Q: What is the target?

A: It is a cupredoxin-like domain protein from Rickettsieae, possibly one domain of a longer chain. The site spans Glu22, Ser37, Lys41, Arg42, Glu43, Lys44, Lys53 and Met55 in strands, and Lys19, Arg20, Arg38, Pro57 and Pro58 in loops.

Q: The target sequence is: MVIKDHKFEPSEIHVHANKRIELIIENLDDSVEEFESRDLKREKIIPAHSTVKIMLPPLKQGSYKFFGEFNEETAQGVIIVE

The starting antibody Fv is: VH: DVQLQESGPSLVKPSQTLSLTCSVTGDSVSSDFWSWIRKFPGNRLEYMGYVSYSGSTEYNPSLKSRISITRDTSKNQYYLDLNSVTTEDTATYYCANDEMDYWGQGTLVTVSA VL: DIVLTQSPATLSVTPGNSVSLSCRASQSVYAELHWYQQKSHESPRLLIKYADELESGIPSRFRGRGRGTRFRLSINSVETEDFGMYFCQQRFDAIDTFGGGTKLEIK

Structure prediction before any mutation:
Amino acid sequence: MVIKDHKFEPSEIHVHANKRIELIIENLDDSVEEFESRDLKREKIIPAHSTVKIMLPPLKQGSYKFFGEFNEETAQGVIIVE
Amino acid sequence: DVQLQESGPSLVKPSQTLSLTCSVTGDSVSSDFWSWIRKFPGNRLEYMGYVSYSGSTEYNPSLKSRISITRDTSKNQYYLDLNSVTTEDTATYYCANDEMDYWGQGTLVTVSA
Amino acid sequence: DIVLTQSPATLSVTPGNSVSLSCRASQSVYAELHWYQQKSHESPRLLIKYADELESGIPSRFRGRGRGTRFRLSINSVETEDFGMYFCQQRFDAIDTFGGGTKLEIK
């Protein structure tokens, strides 16, 4: 997943249930961002032009929203667990 | 049921590389996260790191310059290499699956001249 | 790094009595905190996962509780087989950490 023009691309990610997931985020923008999700219980700063890894616990089937703390109106997404 | 078994030398000289193998049965090394943990004399546990289903690794920062965890999916094994060992690396080494409900029996490695 | 501080370091108890072990995290780990038992000459044994979920095959006298930074493991009516080391573990970060352990011993 990448951050470009203050948006997450893709904004919808499909993963398998009941396994830990390595979420890899590359920030292509010149500005800092922060991955934020109450559903996933994660927040992580993503410096400009950097890549970070966020570890997700095994998740049950469902929809898990996330957003960019510094660009909440444009940087939104969801993880669909199936 | 998943079974894990550590193997490798029980004695390693200072400055050498400690190399261990974990043999896995009952699950595929390619489908999960696989960990190395060690227990020092005095009952302190230290998580060393993992290799993931994608082959990516994460290491304890205290070991990052000396540790390598690799796997061989065709043999269903994963490995620990710890470089430049000292007597402070004397410990019982365990391999474990992701949930850590299955552990190997542990292997004592002594670092001594 | 997330530091886990366990207390007490040693807990002496007469079989039949109940005890409570403490684990404190240096930052919130939500409920991603697990408990292990290790007896002499044995591998660690998972007791409690996700703060309060009892692992299959573990006696119901073990109970976990807590969220955020403060966690406890309770053993109701300690049996002689329960003596040994107890460790908490966080799995919130990519690199797990363990507490320093609590030794449960006969009084």

How should I read the results?

A: Every structure is a computed model, and every binding outcome is a prediction from such models, not a measurement. Numbering runs sequentially along each chain. Binder residues are marked VH or VL; unmarked residues belong to the target.

Q: What comes of VL Glu32 to Asp, VL Arg91 to Phe and VL Ala94 to Glu?

A: Predicted affinity falls sharply. In the starting design, VL Glu32 in CDR-L1 forms a salt bridge with Arg42 and touches Pro57. In CDR-L3, VL Arg91 sits near the like-charged Arg20, and VL Ala94 rests against Met55. The variant has no reliable modelled pose, so its contacts cannot identify a cause.

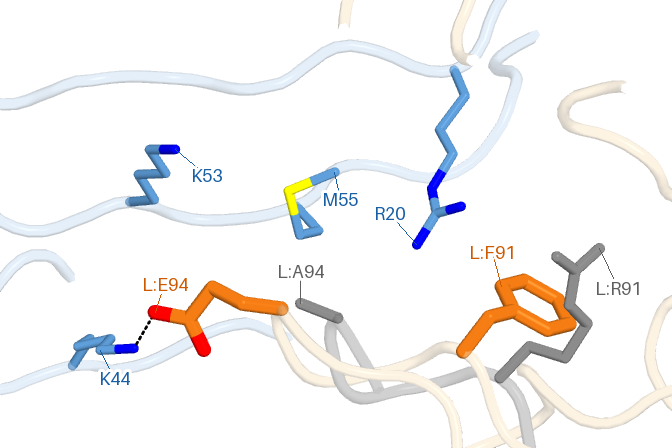
VL Ala94 to Glu and VL Arg91 to Phe near target Arg20, Lys44, Lys53 and Met55, with old side chains gray, new ones orange and target residues blue. Only one of the repeated predictions is pictured each time, with dashes for its possible hydrogen bonds; the description keeps to bonds found in a majority of the models.

Q: And VH Glu58 to Gln, in CDR-H2?

A: Predicted affinity is essentially unchanged, so the starting design remains the current lead. The salt bridge to Lys53 dwindles to a faint contact, and VH Ser52 loses its hydrogen bond to Glu22. That charge pair seems dispensable here.

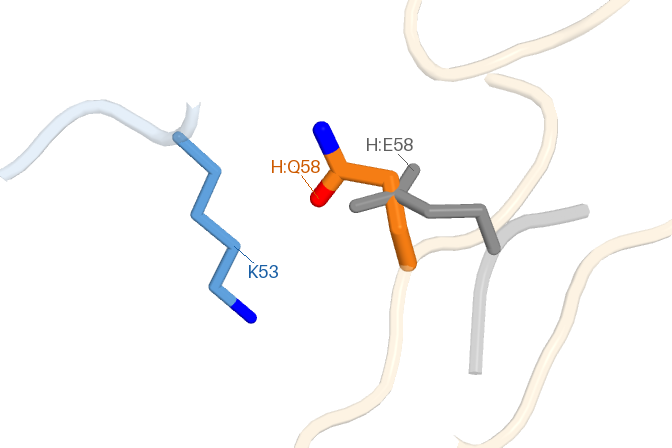
VH Glu58 to Gln beside target Lys53.

Q: What about VL Ala94 to Leu alone?

A: It is predicted to strengthen binding and becomes the current lead. Alanine reaches only Met55, whereas leucine also lies against Lys53. The larger nonpolar side chain probably covers more of the methionine and the lysine's hydrocarbon stem.

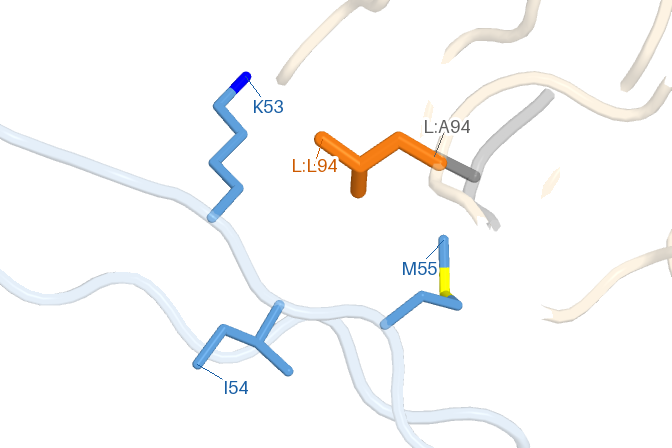
VL Ala94 to Leu with target Lys53, Ile54 and Met55.

Q: How do VH Tyr53 to Gln, VH Thr57 to Ser, VL Glu32 to Asp and VL Tyr50 to Leu fare?

A: The calculation disfavors them. In CDR-H2, VH Tyr53 hydrogen-bonds to the Glu22 backbone, while glutamine only grazes Arg20; VH Ser57 keeps threonine's backbone hydrogen bond to Lys53. VL Asp32 holds Arg42 but loses Pro57, and in CDR-L2, VL Leu50 gives up tyrosine's contact with Pro58. Losing the aromatic rings may matter, but no substitution is isolated.

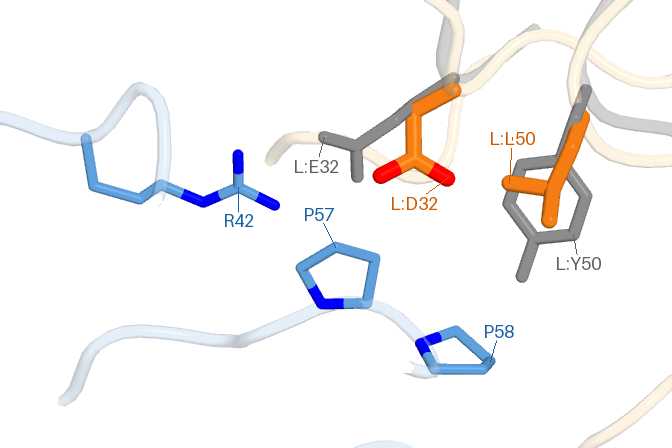
VL Glu32 to Asp and VL Tyr50 to Leu with target Arg42, Pro57 and Pro58.

Q: What happens with VH Glu58 to Trp, VH Asp98 to Thr, VL Tyr30 to Phe and VL Glu32 to His?

A: The modelled interface deteriorates severely. The three replaced acids pair with Lys53, Arg20 and Arg42, respectively, and VL Tyr30 in CDR-L1 leans on Lys41. No dependable pose emerges, although stripping so much negative charge from a binder facing a basic site is a plausible cause.

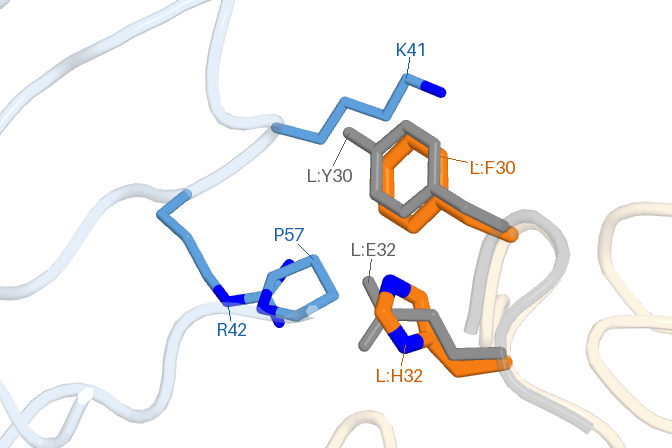
VL Glu32 to His and VL Tyr30 to Phe, overlaid on the earlier design's pose, with target Lys41, Arg42 and Pro57.

Q: And VH Tyr50 to Lys, VH Glu58 to Lys and VL Arg91 to Tyr?

A: Predicted affinity is far lower. In the current lead, VH Tyr50 in CDR-H2 hydrogen-bonds to Glu22 and lies against it and Met55, VH Glu58 pairs with Lys53, and VL Arg91 neighbors Arg20. The variant's placement is uncertain. The new lysines may repel Lys53, outweighing any relief near Arg20.

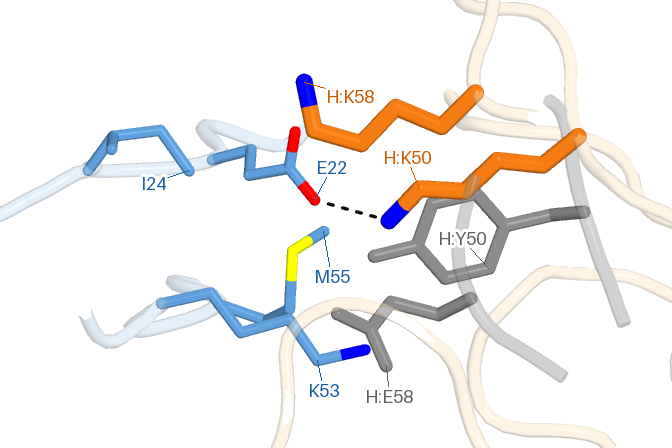
VH Tyr50 to Lys and VH Glu58 to Lys with target Glu22, Ile24, Lys53 and Met55.

Q: What does VH Tyr50 to Phe do?

A: It is predicted to weaken binding. The ring still meets Met55, but without the hydroxyl it lets go of Glu22. The hydrogen bonds from VH Tyr53 to the Glu22 backbone and from VH Thr57 to Lys53 also disappear, suggesting that this hydroxyl helps seat the whole loop.

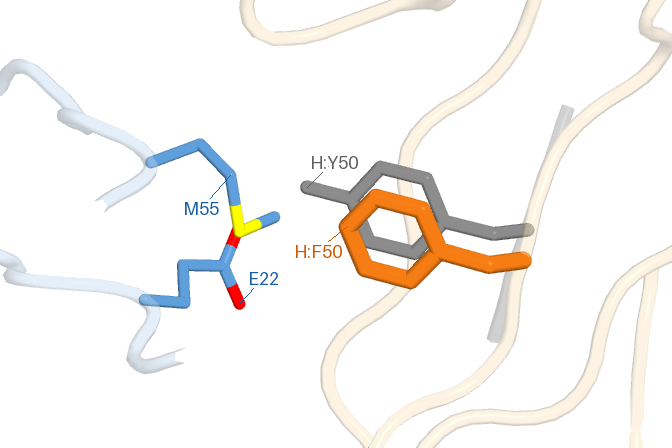
VH Tyr50 to Phe with target Glu22 and Met55.

Q: How about VH Ser31 to Asp, VL Tyr30 to Glu and VL Leu94 to Gln?

A: Predicted affinity falls. VH Asp31 in CDR-H1 keeps serine's backbone hydrogen bond to Lys19, and VL Glu30 still touches Lys41, though without a salt bridge. VL Gln94 retains Lys53 and Met55 and adds hydrogen bonds to Glu22 and the Met55 backbone. These contacts do not explain the decline; burying polar groups may cost more than the new bonds repay.

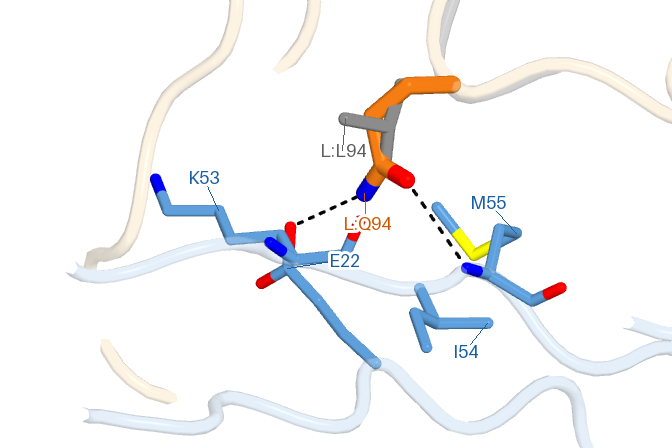
VL Leu94 to Gln with target Glu22, Lys53, Ile54 and Met55.

Q: What results from VL Tyr30 to Trp, VL Ala31 to Asp, VL Glu32 to Asp and VL Phe92 to Gln?

A: The modelled interface improves, making this the current lead. VL Trp30 extends from Lys41 to Arg38, and VL Asp31 forms a salt bridge with Lys41, where alanine has no lasting contact. VL Asp32 keeps Arg42 but loses Pro57. In CDR-L3, VL Gln92 stays against Arg42 and adds a hydrogen bond to the Lys41 backbone. Together they appear to suit this basic patch, even though VH Ser56 and VH Thr57 lose hydrogen bonds to Lys53.

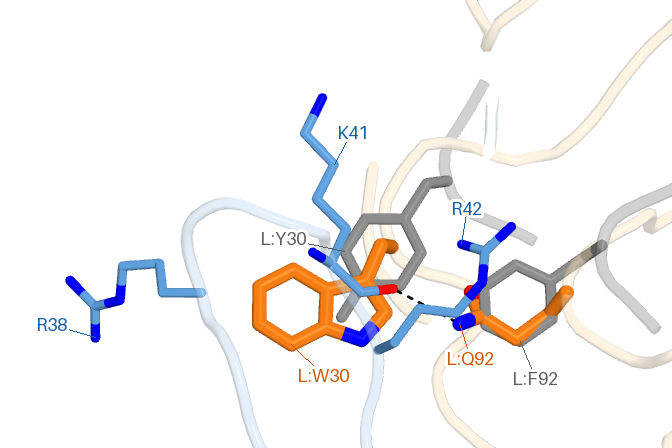
VL Tyr30 to Trp and VL Phe92 to Gln with target Arg38, Lys41 and Arg42.

Q: And VH Phe33 to Tyr, VH Ser52 to Gly, VL Trp30 to Arg and VL Asp32 to Gly?

A: This set is strongly disfavored by the calculation. In the current lead, VH Phe33 in CDR-H1 touches Arg20, Glu22 and Met55, VH Ser52 hydrogen-bonds to Glu22, VL Trp30 covers Arg38 and Lys41, and VL Asp32 pairs with Arg42. The variant cannot be placed with confidence. Glycine cannot supply either side-chain bond, and the arginine probably faces like charges.

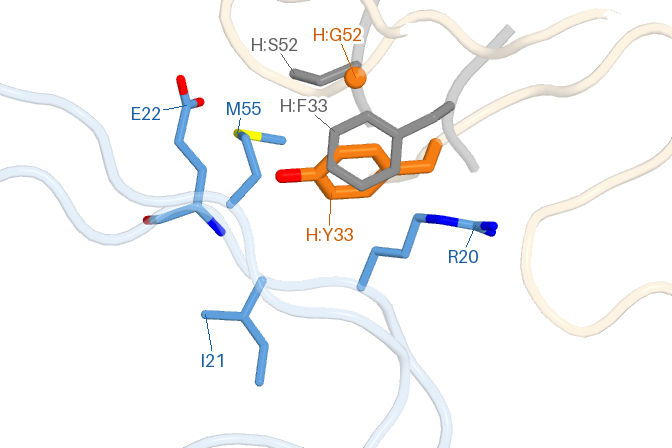
VH Phe33 to Tyr and VH Ser52 to Gly with target Arg20, Ile21, Glu22 and Met55.

Q: What about VH Phe33 to Ile, VH Ser52 to Asn and VL Asp96 to Trp?

A: Predicted affinity is lower. VH Ile33 keeps only Met55, while VH Asn52 still hydrogen-bonds to Glu22 and presses against it. In CDR-L3, VL Trp96 reaches Arg20, where aspartate has no stable contact, and VL Arg91 is no longer close to that arginine. However, VH Ser56 loses its bond to Glu22, and VH Tyr53 switches from the Glu22 backbone to that of Arg20. Asparagine may crowd the groups around Glu22.

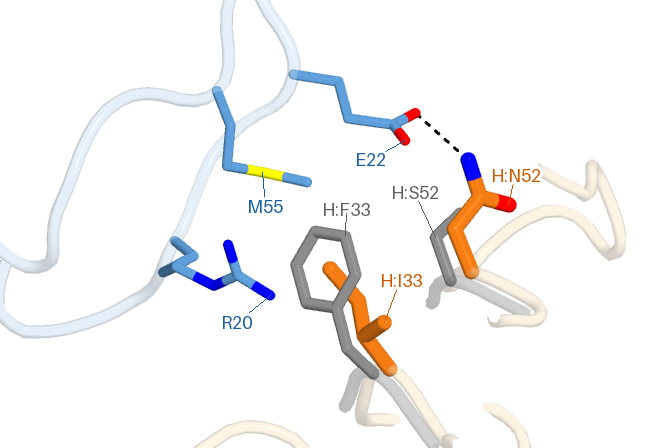
VH Phe33 to Ile and VH Ser52 to Asn with target Arg20, Glu22 and Met55.

Q: How do VH Tyr53 to Thr, VH Thr57 to Lys and VL Asp31 to Arg turn out?

A: They are predicted to weaken binding greatly. VH Thr53 loses tyrosine's bond to the Glu22 backbone, VL Arg31 forfeits the Lys41 salt bridge, and VH Phe33 leaves Arg20. VH Ser56 and the VH Lys57 backbone gain hydrogen bonds to Lys53, apparently too little to offset those losses and the added positive charge.

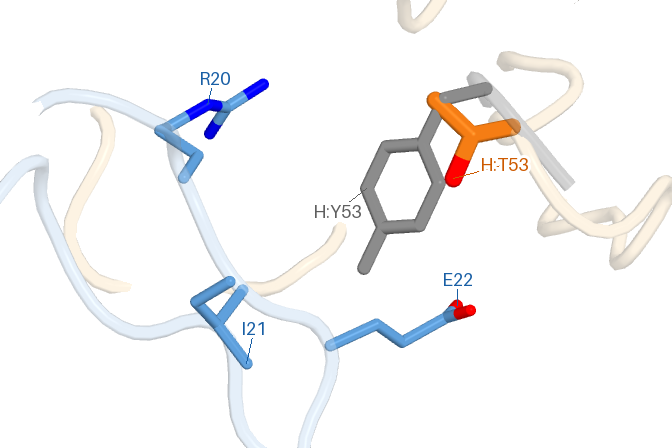
VH Tyr53 to Thr with target Arg20, Ile21 and Glu22.

Q: What comes of VH Phe33 to Ile, VL Ile95 to Pro and VL Asp96 to Trp?

A: Predicted affinity rises, and this becomes the current lead. VH Ile33 retains only Arg20, while VL Trp96 newly contacts both Arg20 and Met55. VH Tyr50 gains a hydrogen bond to Lys53, and VH Tyr53 trades the Glu22 backbone for that of Arg20 and touches Lys19. Neither isoleucine nor proline at VL position 95 makes a lasting target contact, so proline may act by shaping CDR-L3. The earlier trial with VH Ile33 and VL Trp96 lacks this proline and carries VH Asn52; either difference could explain the opposite outcomes.

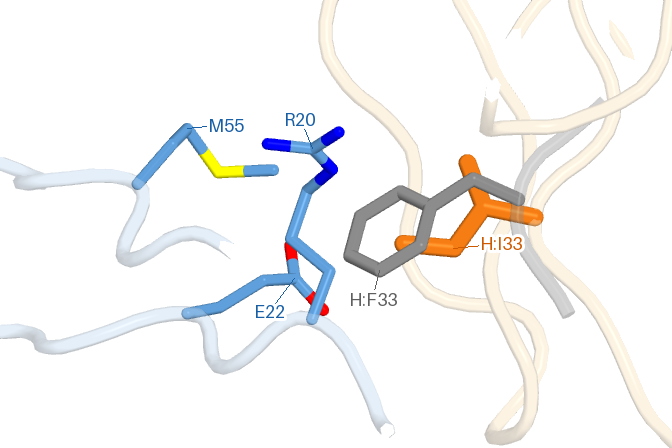
VH Phe33 to Ile with target Arg20, Glu22 and Met55.

Q: And VH Glu99 to Gln, VL Tyr50 to Gln, VL Asp93 to Tyr and VL Trp96 to Asp?

A: Predicted affinity falls steeply. In CDR-H3, VH Gln99 exchanges the Arg20 salt bridge and Pro58 contact for a hydrogen bond to the Asn18 backbone. VL Tyr93 loses aspartate's salt bridge to Lys44. VL Gln50 merely brushes the prolines, where tyrosine rests on Pro57, and VL Asp96 leaves Met55 and scarcely reaches Arg20. VH Ile33 and VH Tyr53 also leave Arg20, so its lost partners may explain much of the decline.

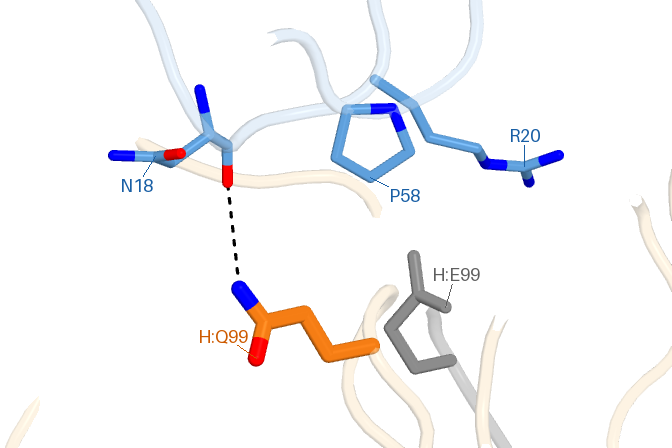
VH Glu99 to Gln with target Asn18, Arg20 and Pro58.

Q: What does VH Asp98 to Glu do, in CDR-H3?

A: Predicted affinity is much lower. Glutamate keeps aspartate's contact and salt bridge with Arg20, VL Tyr50 gains a hydrogen bond to that arginine, and VH Glu99 loses Pro58. These shifts hardly explain so large a drop; the extra methylene may strain a tight fit.

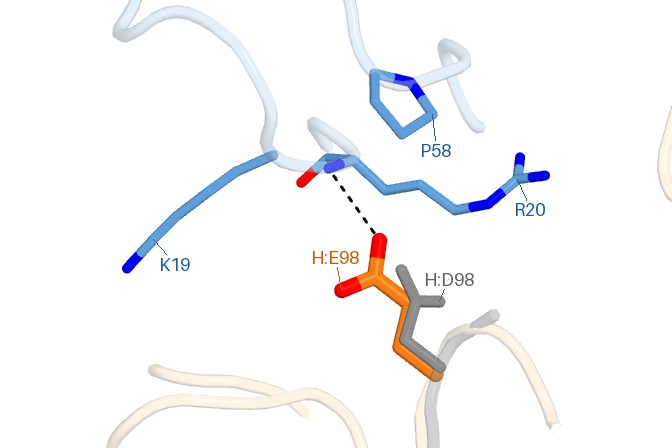
VH Asp98 to Glu with target Lys19, Arg20 and Pro58.

Q: Which design is best overall?

A: The one carrying VH Ile33 with VL Trp30, VL Asp31, VL Asp32, VL Gln92, VL Leu94, VL Pro95 and VL Trp96. Its predicted affinity is far higher than that of the starting design, and its interface is modelled with confidence.

Its sequence is: VH: DVQLQESGPSLVKPSQTLSLTCSVTGDSVSSDIWSWIRKFPGNRLEYMGYVSYSGSTEYNPSLKSRISITRDTSKNQYYLDLNSVTTEDTATYYCANDEMDYWGQGTLVTVSA VL: DIVLTQSPATLSVTPGNSVSLSCRASQSVWDDLHWYQQKSHESPRLLIKYADELESGIPSRFRGRGRGTRFRLSINSVETEDFGMYFCQQRQDLPWTFGGGTKLEIK

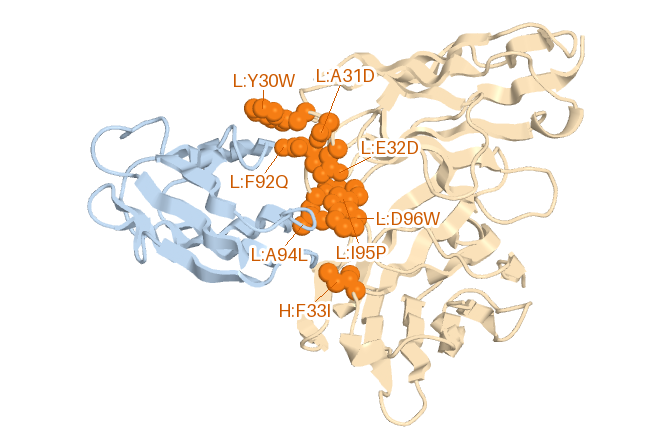
The whole final complex, with the target pale blue, the binder pale orange and side chains that differ from the start as orange spheres.

Q: What does this target want from a binder?

A: The predictions favor acids facing its basic residues: VH Asp98 and VH Glu99 at Arg20, VL Asp31 at Lys41, VL Asp32 at Arg42 and VL Asp93 at Lys44. Glu22 suits hydroxyl groups, from VH Tyr50, VH Ser52 and VH Ser56. Bulky side chains complete the fit, with VL Leu94 and VL Trp96 around Met55, VL Trp30 over Arg38 and Lys41, VH Tyr53 by Lys19 and VL Tyr50 on Pro57.

Most of this evidence comes from grouped substitutions. The isolated ones favor leucine over alanine at VL 94, tyrosine over phenylalanine at VH 50 and aspartate over glutamate at VH 98, while the charge at VH 58 seems optional. The predictions argue against adding positive charge, removing several acids at once, or assuming that extra hydrogen bonds compensate for lost nonpolar bulk.